# Nanobody mutations against a bacterial STAS domain-containing protein

Target, a bacterial STAS domain-containing protein: MNIQLRSSAKGYRLSLAGEIGYAQVNELYQVAQQIAENPKPTTIEWENLHAIHYAGVQVLMALGKSLQNHNLPLRYKEPAPDLYAQLERYGLWQAMIES

Starting nanobody, numbered sequentially along the chain: QVQLVESGGGLVQAGGSLRLSCGASGTISDVPYMGWYRQASGKQRELVASIRIDRPGDYADSVKGRFTISRDNAKNTVYLQMNSLKPEDTAVYYCKAITSSKGYLVFYWGQGTQVTVSS

Co-folded model of the target and the binder:
Amino acid sequence: MNIQLRSSAKGYRLSLAGEIGYAQVNELYQVAQQIAENPKPTTIEWENLHAIHYAGVQVLMALGKSLQNHNLPLRYKEPAPDLYAQLERYGLWQAMIES
Amino acid sequence: QVQLVESGGGLVQAGGSLRLSCGASGTISDVPYMGWYRQASGKQRELVASIRIDRPGDYADSVKGRFTISRDNAKNTVYLQMNSLKPEDTAVYYCKAITSSKGYLVFYWGQGTQVTVSS
């Protein structure tokens, strides 16, 4: 399973694993909508993610802005080195940290 | 837990200068990113300047040549030197930091400091 959302008293854990290609972006968007509708502190656990389509990165950035509007914390588990290198190469890491 | 505290805002006449500071409180080990954002009344928050560890600062076009971002890594403090201020620089200025701790990247925002530039 590429996308798993868990809820607890401490907030959400959103696990991203494998590959989030174009076909998975709609599922990610729907999960992000669930979080936005009932906002809580959110942790993105993507240490097992190998690739993500740029539209998926845009969904994550939009989720971050939504949480910021509610003054709620957002955390990312540090990405695996290969994912980080991809994001950095295509300017997506810079876009994420600036959003 | 980390708290960001901005200081140095205030009222200044056009052509004047201000220096903003933003310090992180609490125990943190690494701060790969710090930045300044501003939000004028009725407008969206926009990036003003940012700095990543071991990289030169990046600037919005509207402030290049007038503003300088710098950081003190030992103090986890970021500064914004604002020279040649114009009325359009009037906004609430927010500090942002991204910390790296225990294998997590955590995004923090300050509460903001008002800068008002009178003509």
């Amino acid at each position: 399973m590429n996308i798993q959302l868990r809820s607890s008293a401490k907030g959400y854990r959103l696990s991203l694993a494998g590959e989030i290609g174009y076909a998975q972006v709609n599922e990610l968007y729907q999960v992000a909508q669930q979080i936005a509708e009932n906002p809580k502190p959110t942790t993105i656990e993507w240490e097992n993610l190998h690739a993500i389509h740029y539209a998926g990165v845009q969904v994550l950035m939009a989720l971050g802005k939504s949480l910021q509007n509610h003054n709620l914390p957002l955390r990312y588990k540090e990405p695996a080195p290969d994912l980080y290198a991809q994001l950095e190469r295509y300017g997506l890491w810079q876009a994420m940290i600036e959003s | 837990q980390v708290q960001l505290v901005e200081s140095g805002g205030g009222l200044v006449q056009a052509g004047g200068s201000l220096r903003l500071s933003c310090g992180a409180s609490g125990t943190i080990s690494d701060v790969p990113y710090m930045g300044w954002y501003r939000q004028a009344s009725g407008k969206q928050r926009e990036l003003v300047a940012s700095i990543r560890i071991d990289r030169p600062g990046d600037y919005a076009d509207s402030v290049k040549g007038r503003f300088t971002i710098s950081r003190d890594n030992a103090k986890n403090t970021v500064y914004l030197q604002m020279n040649s201020l114009k009325p359009e620089d009037t906004a609430v200025y927010y500090c942002k930091a991204i910390t790296s701790s225990k294998g997590y990247l955590v995004f923090y925002w300050g509460q903001g400091t008002q800068v008002t530039v009178s003509s």

Every structure and outcome here comes from computation, not from an assay.

## CDR3 at target E78 and I97

Round 1 computes S100->I against the parent sequence, and the prediction is strongly negative for binding. Binder S100, in CDR3, hydrogen-bonds to E78 in a target loop. Isoleucine's branched hydrocarbon side chain cannot make that bond, and the mutant has no reliable placement on the target.

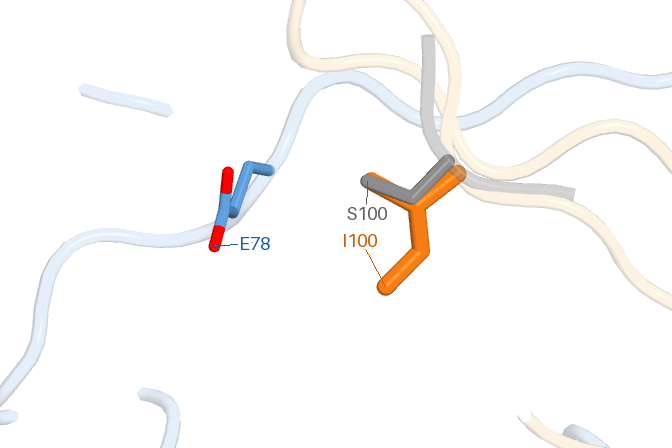
S100->I beside target E78, with the old side chain in gray, the new one in orange and target residues in blue. In every panel, a dashed line is a polar contact in that particular model; the description keeps to bonds found in a majority of the models.

In round 2, per the model, S100->V probably impairs recognition of the target severely. Valine is smaller than isoleucine, yet the complex is again unresolved. Both branch at the beta carbon and offer E78 no donor, and either feature could be responsible.

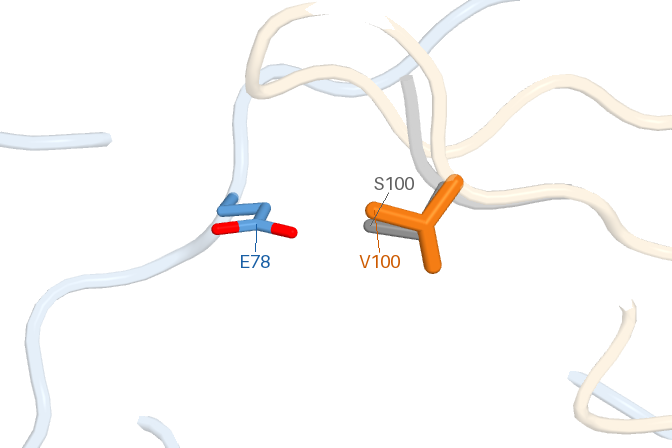
S100->V beside target E78.

With I98->T in round 3, binding is expected to fall sharply relative to the parent sequence. Binder I98, in CDR3, rests against I97 on a target helix. The mutant yields no dependable complex, which suggests that threonine is too short or too polar for this hydrophobic pairing.

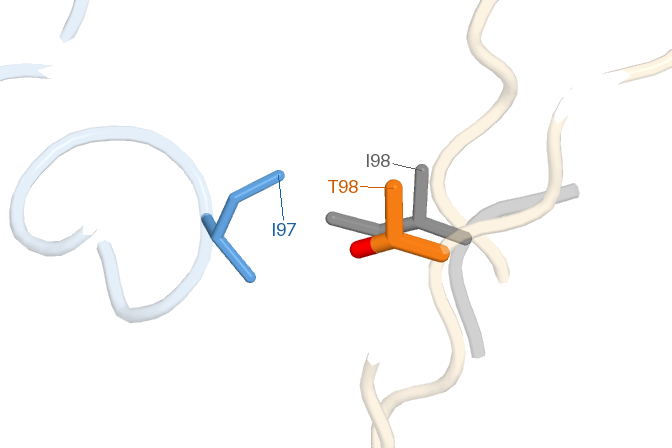
I98->T beside target I97.

## CDR2 and CDR3 at target E88 and E78

Round 4 carries R52->K, and the binder is now predicted to bind less readily. In CDR2, R52 hydrogen-bonds to target Y84 and Q94, forms a salt bridge with E88 and lies against I97. Lysine keeps only the bond to Q94. Binder R55 also loses its salt bridge to E88, and relief of a like-charge approach between binder D58 and target E98 does not make up for these losses. Arginine's broad guanidinium group probably reaches several partners in a way that a single amine cannot.

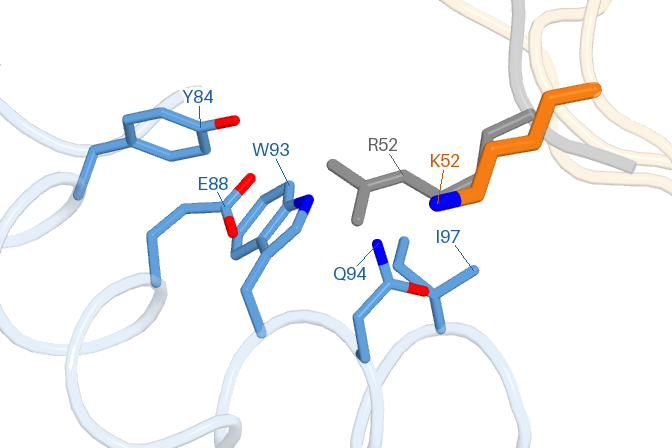
R52->K with target Y84, E88, W93, Q94 and I97.

Round 5 compares S100->T with the parent sequence, and the computed effect on binding is strongly negative. Threonine retains a hydroxyl that could bond to target E78, but no credible binding arrangement emerges. A donor alone is evidently not enough. The beta branch shared with valine and isoleucine may crowd the site or strain the loop.

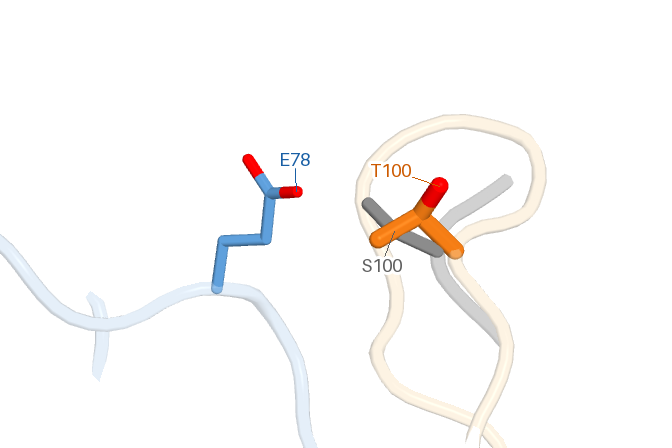
S100->T beside target E78.

According to the model, R55->K in round 6 probably does major harm to target recognition. Binder R55, in CDR2, forms a salt bridge with E88 on a target helix. Lysine preserves the charge, yet the complex becomes uncertain, so arginine's reach or its paired hydrogen bonds may matter too.

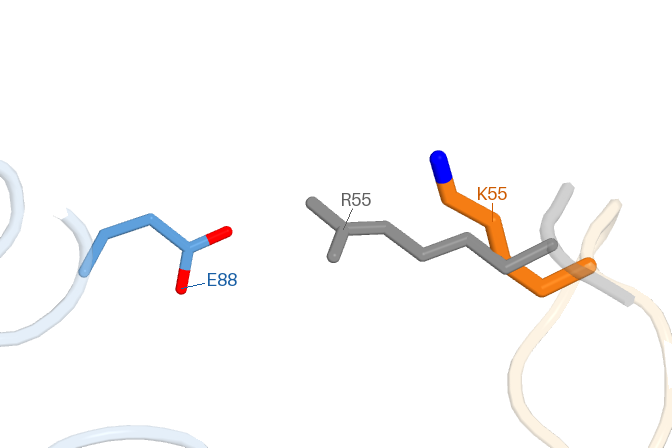
R55->K beside target E88.

## Around the target's R75 strand and neighboring helices

Once V106->W is introduced in round 7, binding is expected to decrease relative to the parent sequence. Binder V106, in CDR3, sits against R75 on a target strand. Tryptophan can stack with arginine in principle, but this mutant has no trustworthy placement. The ring may be too bulky here.

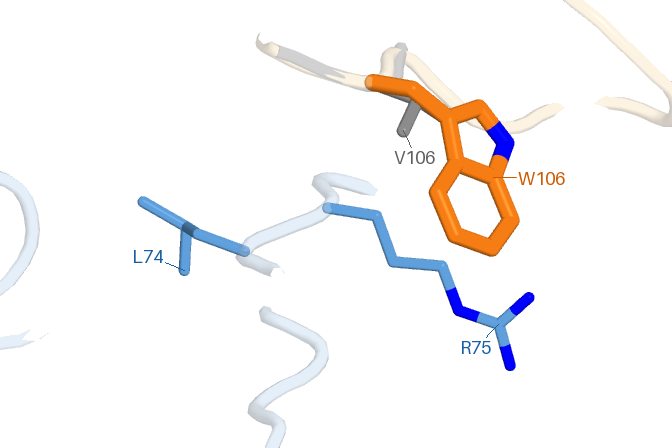
V106->W with target L74 and R75.

Round 8 brings R55->T, and the modelled binder engages the target far less readily. Threonine is short and neutral, so it cannot replace the salt bridge to target E88, and the complex is unresolved. Together with the lysine result, this points to a need for arginine itself.

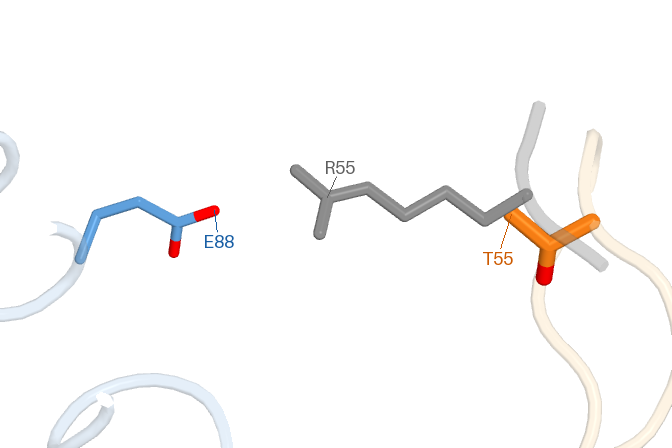
R55->T beside target E88.

Round 9 sets G103->Q against the parent sequence, with a strongly negative prediction for binding. Binder G103, in CDR3, makes a backbone-to-backbone hydrogen bond with target E78. Glutamine has the same backbone groups, but the mutant cannot be placed with confidence. The loop may rely on a conformation that glycine adopts most easily.

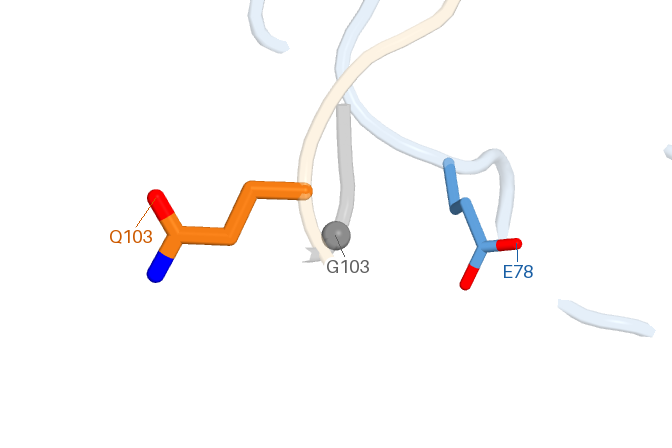
G103->Q beside target E78.

In round 10, the model indicates that Y33->R probably weakens recognition greatly. Binder Y33, in CDR1, covers target I97 and E98. Arginine could pair with the glutamate, but no reliable complex forms. The flat aromatic ring seems to suit this helical surface better than a flexible, charged chain.

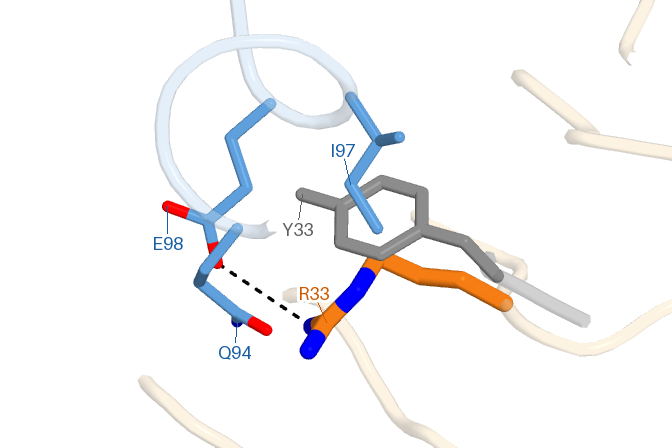
Y33->R with target Q94, I97 and E98.

For Y104->N in round 11, binding is expected to drop far below that of the parent sequence. Binder Y104, in CDR3, spreads across target strand residues T43, R75, Y76 and K77. Asparagine is too small to cover the same area, which may be why the mutant's position on the target is uncertain.

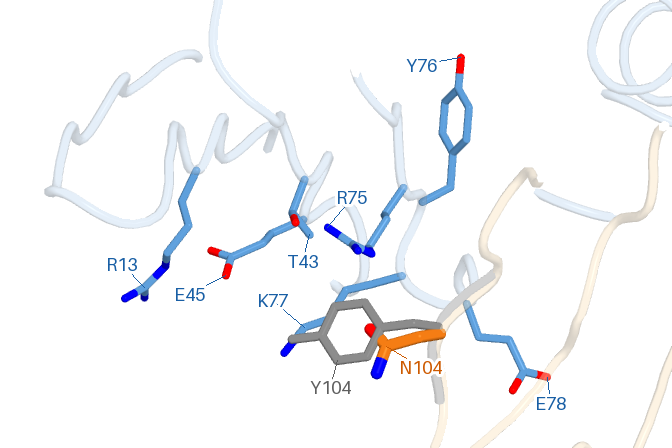
Y104->N with target R13, T43, E45, R75, Y76, K77 and E78.

## CDR3 along target I97, E78 and R75

Round 12 introduces I98->L, and the binder is predicted to bind much more readily. Leucine keeps isoleucine's contact with target I97, and binder F107 now reaches I97 as well. Moving the branch one carbon outward preserves size and hydrophobicity, and may let both binder residues settle around the target side chain. L98 joins the parent sequence.

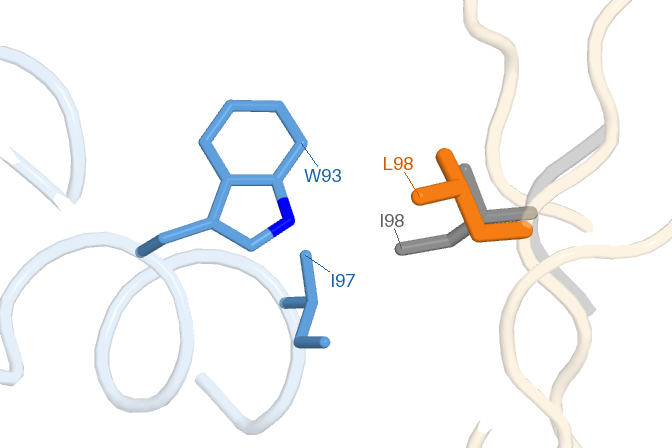
I98->L with target W93 and I97.

Round 13 evaluates G103->L on the new parent sequence, and the computed result is strongly negative for binding. Where glycine bonds to the backbone of target E78, leucine leaves the complex poorly defined. A polar and a nonpolar replacement now behave alike, which implicates crowding or backbone geometry more than polarity.

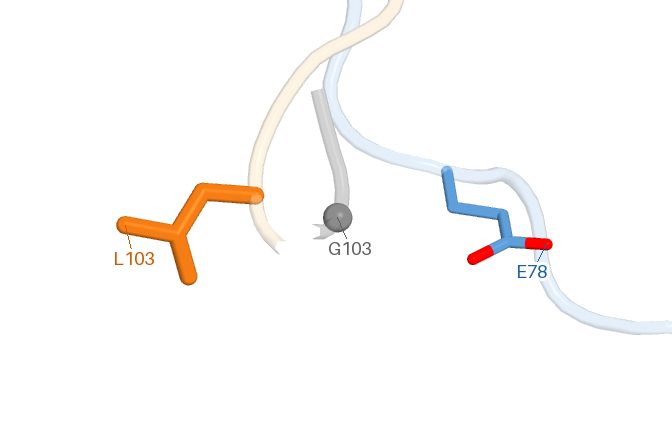
G103->L beside target E78.

Per the model, S100->N in round 14 probably enhances recognition of the target. Asparagine hydrogen-bonds to target E78, as serine does, and also lies closely against it. It supplies a donor without a beta branch, a combination that isoleucine, valine and threonine all lack, and the added contact may account for the gain. N100 is carried forward with L98.

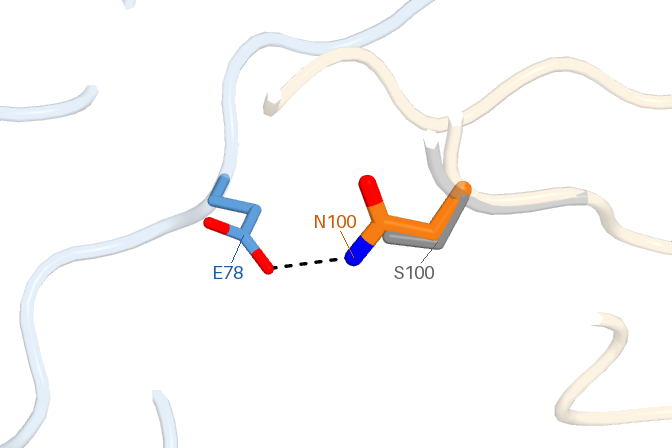
S100->N beside target E78.

With G103->N in round 15, binding is expected to decline steeply from the parent sequence. Asparagine keeps the backbone hydrogen bond to target E78 and adds a contact with that residue, so the contacts do not explain the loss. A need for glycine's backbone freedom would fit all three replacements.

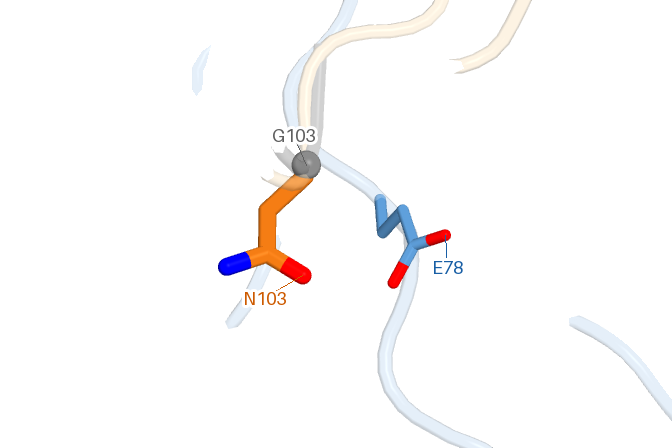
G103->N beside target E78.

Round 16 carries V106->E, and the binder is now predicted to bind more readily. Glutamate lies against target R75, as valine does. No salt bridge appears, so the contacts alone do not account for the gain, though a negative charge near the arginine is plausibly favorable. E106 is kept.

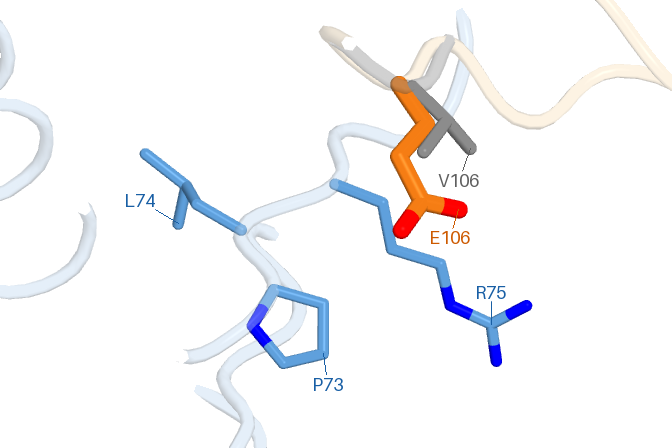
V106->E with target P73, L74 and R75.

## The assembled interface

The best design overall is I98->L + S100->N + V106->E, all in CDR3. Its interface is modelled with confidence, and its predicted binding is far better than that of the starting nanobody.

Final sequence: QVQLVESGGGLVQAGGSLRLSCGASGTISDVPYMGWYRQASGKQRELVASIRIDRPGDYADSVKGRFTISRDNAKNTVYLQMNSLKPEDTAVYYCKALTNSKGYLEFYWGQGTQVTVSS

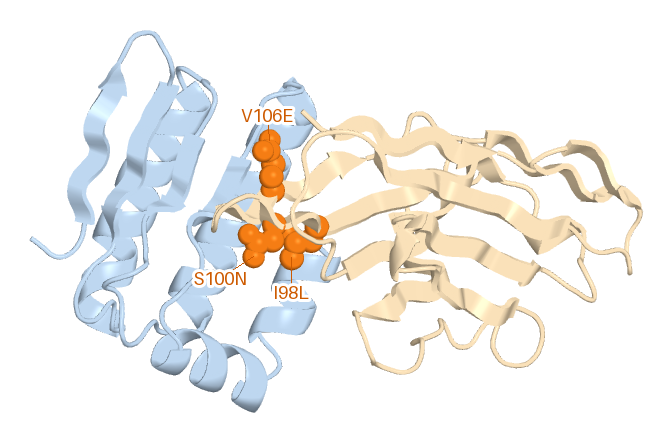
The whole final complex, with the target in pale blue, the binder in pale orange and side chains that differ from the start as orange spheres.

## What the predictions favor for this target

Around target I97, the predictions favor a hydrophobic cluster of binder Y33, L98 and F107. Position 98 does best with leucine and poorly with threonine, while position 33 prefers tyrosine to arginine. At target E88 they favor arginine at both binder positions 52 and 55, with R52 also bonding to target Y84 and Q94. Lysine is not an adequate substitute at either.

Along the target's R75 to E78 stretch, binder G103 and L105 make backbone hydrogen bonds to E78 and Y76, respectively. The predictions favor glycine at 103, the broad ring of tyrosine at 104, glutamate at 106 beside target R75, and a donor without a beta branch at 100, where asparagine does best.

Binder Y37, L47 and K96 hold target residues I97 to S99, and binder W109 touches target Q68. Like L105 and F107, these are never mutated, so their preferences remain untested.

The changes to avoid, by these predictions, are beta-branched residues at 100, added side chains at 103, a small residue at 104, tryptophan at 106, and the loss of Y33, L98's hydrophobic bulk or either CDR2 arginine.